# Designing a minibinder against a DUF465 domain protein

The target, a DUF465 domain-containing protein from Aurantimonadaceae, presents a helical surface where arginines and lysines crowd around scattered hydrophobic side chains. A binder has to accommodate that positive charge while finding nonpolar surface to bury. All structures and binding outcomes here were computed, and none was measured in an assay.

Target sequence: MPICLLSMTMKEEEMIVERKALKLRERMNKLTDRKAQIERRIVEEMRRPLPDSVRLATLKRLRLRMKDEVAAIGRQLRPRLPRPSQPSFS

Starting binder: PAAARRRRRERRMMRLLPISFGLLEARRYLDRQIDENPHSERLYRMLDAYEEAFEAAADAFLNVDEEEEEQ

A model of the two together, with the target as the first chain:
């Protein structure tokens, strides 16, 4: 393989990987900010004399979905990691 | 009148939540396909579109909830 072609391919792969990682980090930051926003709203509602249980349940479900999405992005930031092996009995 | 506005906001929030859970099946599908084809740029573009849709759904939910907090 010519050195020039190999060098060009490696730079292209590095740029693609870095650009994907940058986009994923930006989304991670957005989700982290949204999680903090949701946490504040949950705390504020719980401080009220008569908290709205439907609002709290709905906010807590969205918080859980955000947590799952953050975990999925974390897996994407490490595409070379094998799937988690089946855990042994604990 | 305040109680009526509160009930209307609750109904809108309850309708928006299933959109987020509907997207869960799409995420499960993409995770499985990427596990089988980890070098497919098409699958990563589909994942990108999924993530944009998830962000839009979360924004819609938070906007409805924010309206409750304003008045």
């Amino acid at each position: 393989m010519p050195i020039c072609l190999l060098s060009m391919t490696m730079k292209e792969e590095e740029m693609i990987v870095e650009r994907k990682a940058l986009k994923l980090r930006e989304r991670m930051n957005k989700l982290t900010d949204r999680k903090a926003q949701i946490e504040r709203r949950i705390v504020e509602e719980m401080r009220r004399p008569l908290p709205d249980s439907v609002r709290l349940a709905t906010l807590k479900r969205l918080r859980l979905r955000m947590k799952d999405e953050v975990a999925a992005i974390g897996r994407q930031l490490r595409p070379r990691l094998p799937r988690p092996s089946q855990p042994s009995f604990s | 009148p305040a109680a009526a506005r509160r009930r209307r906001r609750e109904r809108r929030m309850m309708r928006l939540l299933p959109i987020s859970f509907g997207l869960l099946e799409a995420r499960r599908y993409l995770d499985r396909q990427i596990d089988e084809n980890p070098h497919s740029e098409r699958l990563y573009r589909m994942l990108d579109a999924y993530e944009e849709a998830f962000e839009a759904a979360a924004d819609a939910f938070l906007n409805v909830d924010e309206e409750e907090e304003e008045q």

The 71-residue starting binder, with two helices facing the target, served as the first working design. Each round mutated the working design of the time.

## 1. D48N and L62S

Binder Asp48 formed salt bridges with target Lys23 and Arg27. Binder Leu62 lay against target Arg34, Ile38, Arg41 and Leu62, with a backbone hydrogen bond to Arg41.

The mutated binder was predicted to underperform the working design badly and was dropped. It could not be placed reliably on the target. Losing a complementary charge, a hydrophobic anchor or both may explain this.

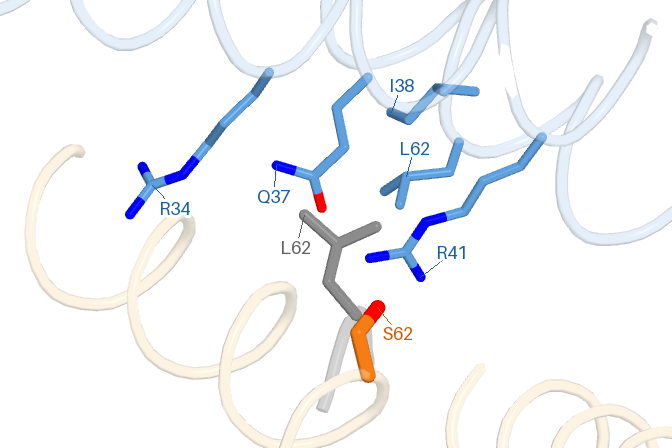
L62S overlaid on the earlier pose near target Arg34, Ile38, Arg41 and Leu62, with the old side chain gray, the new one orange and target residues blue. Dashes in these pictures mark polar contacts in a single prediction; a bond that most other predictions lack is treated as absent in the text.

## 2. F54R and E55L

Binder Phe54 rested on target Leu31, Arg65, Met66 and Glu69, while binder Glu55 paired with target Arg27.

With these mutations, the binder likely ranked far below the working design, which was retained. No dependable pose emerged. The pair put a cation into a partly hydrophobic patch and removed an acid, both plausibly costly on this basic surface.

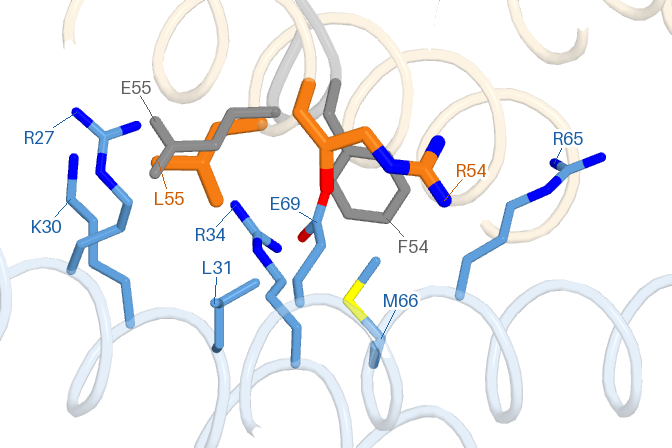
F54R and E55L near target Arg27, Leu31, Arg65 and Met66.

## 3. L17M, E51K and E69Y

Binder Leu17 touched target Arg61. Binder Glu51 paired with target Arg27 but lay near target Glu69. The binder's own Glu69 bridged to target Arg48 and Arg55, close to the acidic Glu44 and Glu45.

Predicted binding was much weaker, and the variant was discarded. Its placement was uncertain, but the charge reversal facing target Arg27 was one plausible cause.

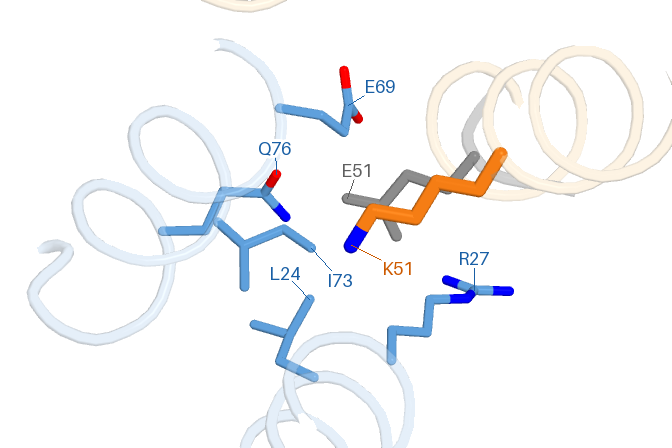
E51K overlaid on the earlier pose near target Arg27 and Glu69.

## 4. S20K and F61W

Binder Ser20 made a backbone hydrogen bond to target Arg65, and binder Phe61 sat on target Thr58 and Leu62.

Modelled affinity went down sharply, so neither mutation was kept. The complex had no trustworthy geometry. Lysine may have been repelled by target Arg65, or tryptophan may have been too bulky.

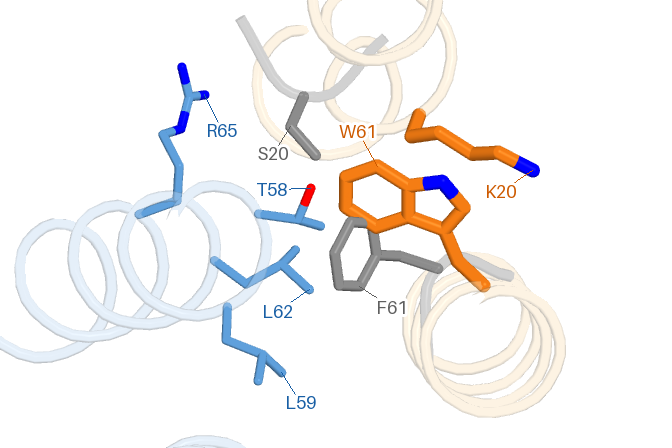
S20K and F61W near target Thr58, Leu59, Leu62 and Arg65.

## 5. F21M, E55A and E68Q

Binder Phe21 grazed target Arg61, Glu55 paired with target Arg27, and Glu68 had no lasting partner.

Predicted affinity stood below that of the working design, which stayed in place. Met21 reached target Arg65, but Ala55 only brushed target Arg34 and Gln68 remained free. Binder Asp31 also lost its bridge to target Arg75. The lost charge pairs may have outweighed the new packing.

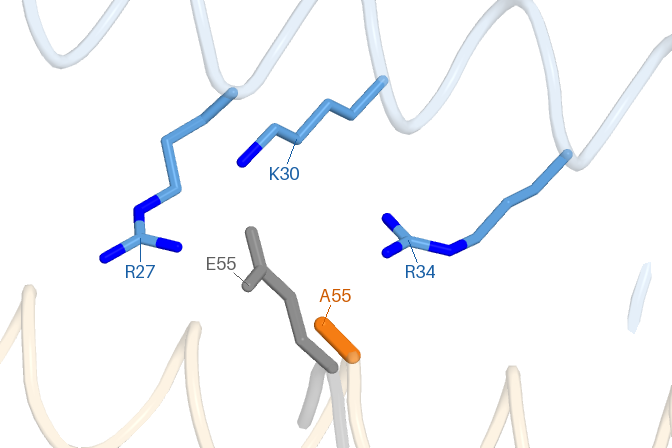
E55A near target Arg27, Lys30 and Arg34.

## 6. F21L and D59E

Binder Phe21 made only glancing contact with target Arg61, and binder Asp59 formed a salt bridge with target Arg34.

Against the working design, this variant was predicted to bind far tighter, and it took over that role. Leu21 packed against target Arg65, while Glu59 kept the bridge. The pose shifted, bringing binder Met13 onto target Arg55 and Leu59 and separating binder Tyr50 from target Glu69. Leucine may have let the first helix settle better, although neither mutation was tested alone.

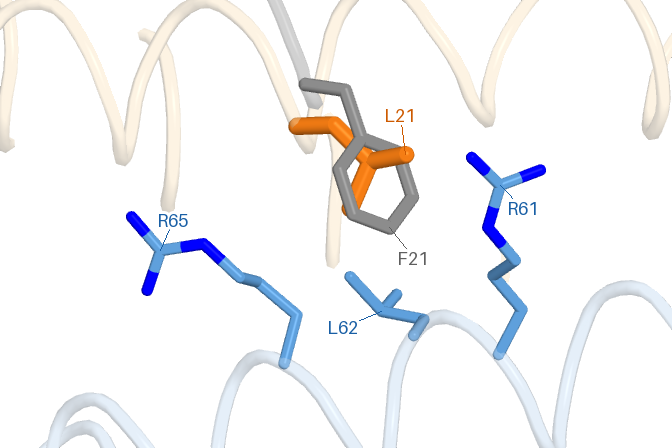
F21L near target Arg61, Leu62 and Arg65, with the old binder overlaid on the new pose.

## 7. M14I, S20M and A58V

Binder Met14 lay on target Val54. Binder Ser20 and Ala58 scarcely reached target Leu62 and Arg34, respectively.

The mutated binder was predicted to outbind the working design and replaced it. Ile14 stayed on target Val54, Met20 packed against target Leu62, and Val58 met target Arg34 and Met66. The larger nonpolar side chains at 20 and 58 probably filled gaps.

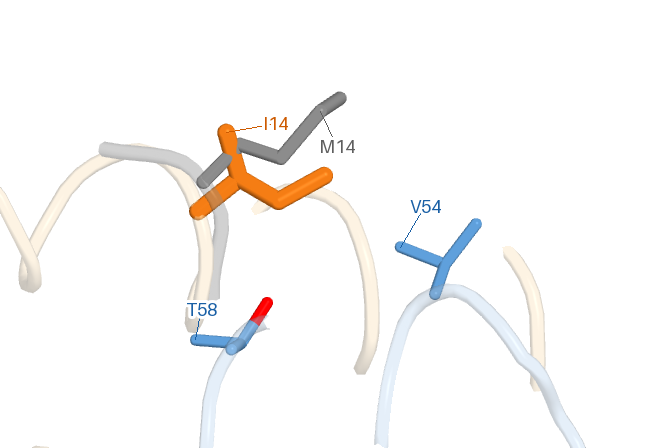
M14I near target Val54 and Thr58.

## 8. E25D and E66L

Binder Glu25 and Glu66 formed salt bridges with target Arg65 and Arg41, respectively.

This variant likely ranked alongside the working design as a binder and was not adopted. Asp25 kept its bridge, whereas Leu66 hardly reached target Arg41. A new bridge from binder Glu69 to target Arg48 may have compensated.

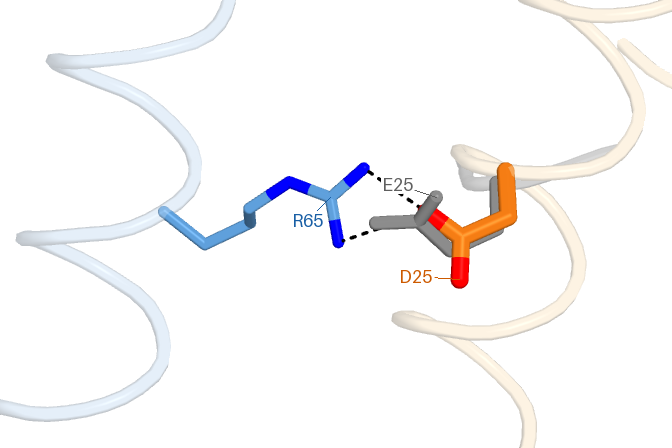
E25D beside target Arg65.

## 9. E25D and R27M

Binder Glu25 paired with target Arg65, while binder Arg27 pressed against the like-charged target Arg27.

Predicted binding was stronger, and both mutations entered the working design. Asp25 held its bridge, and Met27 kept the packing without the repulsion. Binder Leu21 gained a backbone hydrogen bond to target Arg65, and binder Glu51 a bridge to target Lys23. Since E25D had brought no gain alongside E66L, relief of the repulsion was the likelier cause.

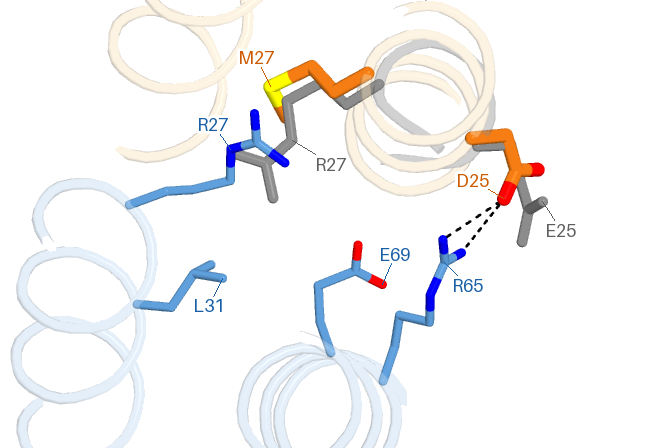
R27M and E25D near target Arg27, Arg65 and Glu69.

## 10. M13I and E67A

Binder Met13 spanned target Arg55, Thr58 and Leu59, while Glu67 had no persistent contact.

Modelled affinity held steady, and the working design was unchanged. Ile13 touched only target Thr58 and Ala67 stayed free, suggesting that methionine's full reach was dispensable.

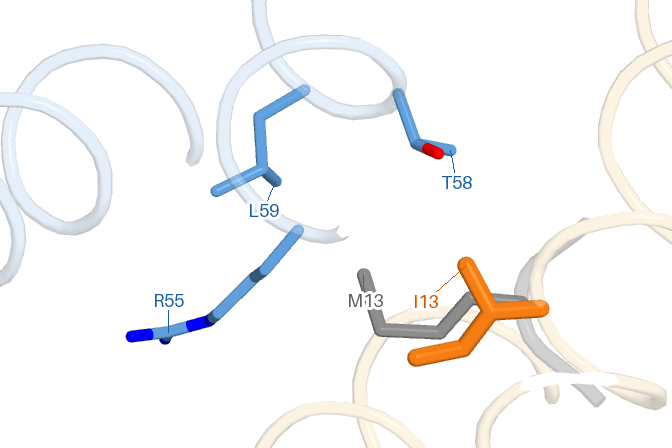
M13I near target Arg55, Thr58 and Leu59.

## 11. M13I and E66L

Binder Met13 covered target Arg55, Thr58 and Leu59, and binder Glu66 paired with target Arg41.

Predicted affinity stood level with that of the working design, which was kept. Ile13 retained only target Thr58, Leu66 skimmed target Arg41, and binder Leu24 left target Glu69. The contacts did not explain why these losses cost so little.

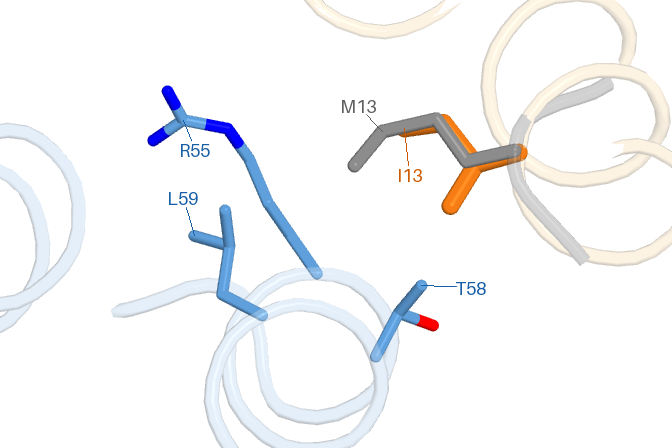
M13I beside target Arg55, Thr58 and Leu59.

## 12. E59D and E66L

Binder Glu59 and Glu66 bridged to target Arg34 and Arg41, respectively.

The variant and the working design were predicted to bind about equally, so nothing was carried forward. Asp59 kept its bridge and Leu66 packed on target Arg41. Tolerance of aspartate hinted that F21L had mattered more in round 6.

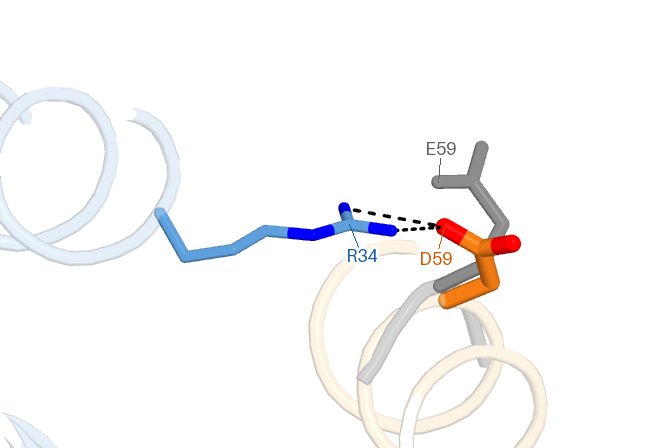
E59D beside target Arg34.

## 13. D31Y and Y44Q

Binder Asp31 paired with target Arg27 and met target Lys20 through packing and a backbone hydrogen bond. Binder Tyr44 lay across target Arg19 and Lys23.

The mutated binder was predicted to fall far short of the working design and was set aside. Tyr31 packed on target Leu24 and Arg27 but offered no charge, and Gln44 barely reached target Lys23. Binder Pro38 left target Ile16, and binder Glu51 lost its bridge to Lys23. This end of the interface apparently loosened, through either mutation or both.

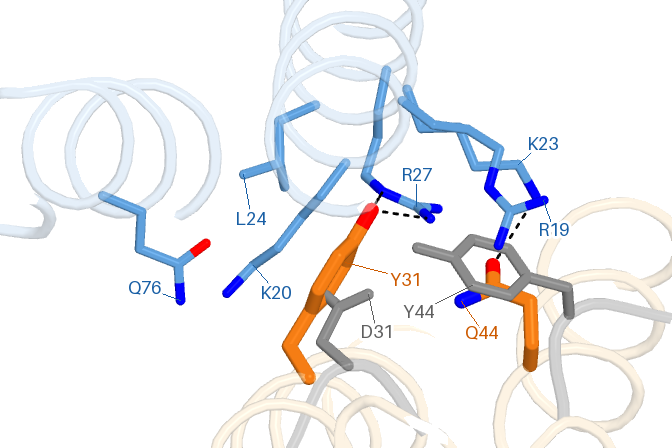
D31Y and Y44Q near target Arg19, Lys20, Lys23, Leu24 and Arg27.

## 14. E59D and E68D

Binder Glu59 paired with target Arg34, and binder Glu68 sat near the like-charged target Glu45.

The variant likely ranked with the working design as a binder and did not replace it. Asp59 preserved the bridge, Asp68 had no stable contact, and binder Leu62 slipped off target Arg34. Charge seemed to matter more than length at position 59.

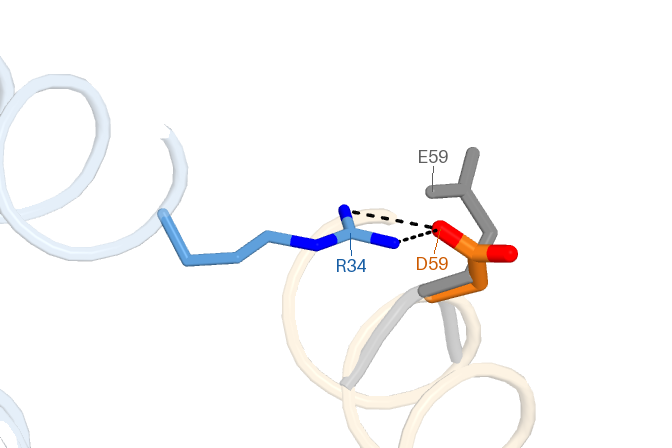
E59D next to target Arg34.

## 15. M13I and N63A

Binder Met13 packed against target Arg55, Thr58 and Leu59, while Asn63 had no regular partner.

Predicted binding was about the same, and the working design remained. Ile13 touched target Arg55 and Thr58, and Ala63 stayed free. Binder Glu59 gained packing on target Arg34 while binder Leu24 lost target Glu69, perhaps an even trade.

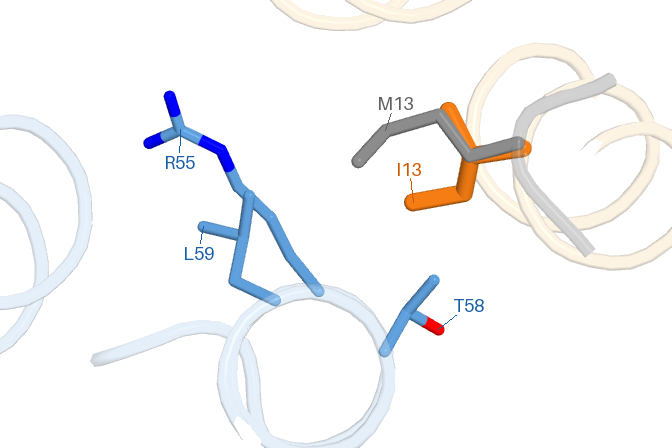
M13I among target Arg55, Thr58 and Leu59.

## 16. E10D and L17V

Binder Glu10 touched target Val54 and the like-charged Asp52. Binder Leu17 lay across target Thr58, Arg61 and Leu62.

Modelled affinity held roughly steady, and neither mutation was adopted. Asp10 still touched target Val54 and stayed near Asp52, Val17 kept only target Arg61, and binder Met13 left target Thr58. The reduced packing had no clear cost, for reasons the contacts did not reveal.

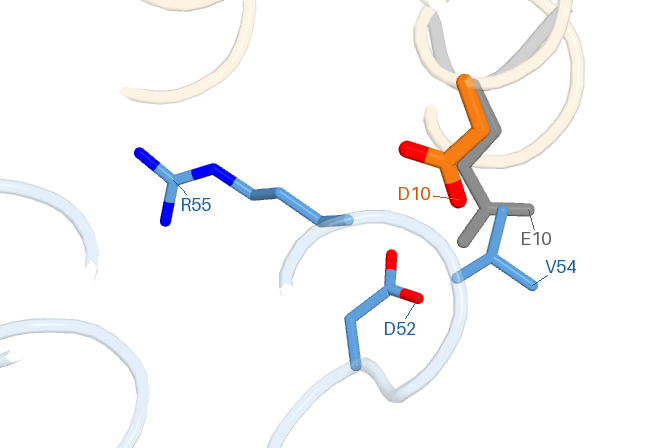
E10D near target Asp52, Val54 and Arg55.

## What this target wants from a binder

The best design came from round 9 and carried M14I, S20M, F21L, E25D, R27M, A58V and D59E. It had a confidently modelled interface and was predicted to bind far better than the starting binder.

Final binder: PAAARRRRRERRMIRLLPIMLGLLDAMRYLDRQIDENPHSERLYRMLDAYEEAFEAAVEAFLNVDEEEEEQ

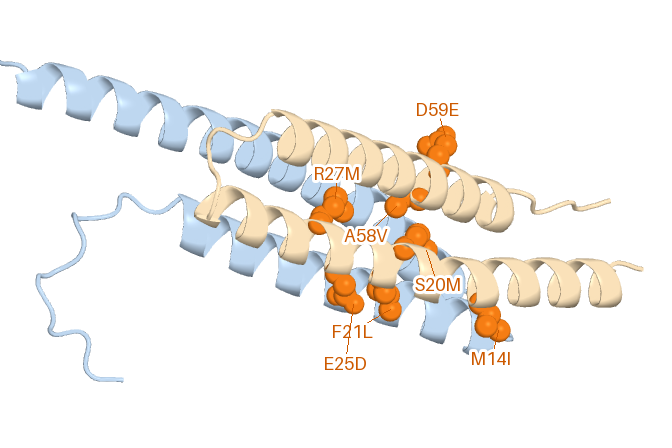
The final complex, with the target pale blue, the binder pale orange and side chains that differ from the start as orange spheres.

The predictions favored nonpolar side chains against the target's hydrophobic residues and arginine stems. On the binder's first helix, Ile14, Met20 and Leu21 covered target Val54, Leu62 and Arg65, with neutral Met27 against target Arg27. On its second, Tyr44, Phe54, Val58, Phe61 and Leu62 supplied the packing.

They also favored acids facing the target's cations: binder Asp31, Asp48 and Glu51 around target Lys23 and Arg27, and either acid at binder positions 25 and 59 for target Arg65 and Arg34. Binder positions 13, 17 and 66 tolerated other hydrophobic residues, and 63, 67 and 68 appeared to contribute little.

Although every mutation came in combination, the predictions argued against adding positive charge at binder positions 20, 51 or 54, neutralizing Asp31 or Asp48, and making Tyr44, Phe54 or Leu62 more polar.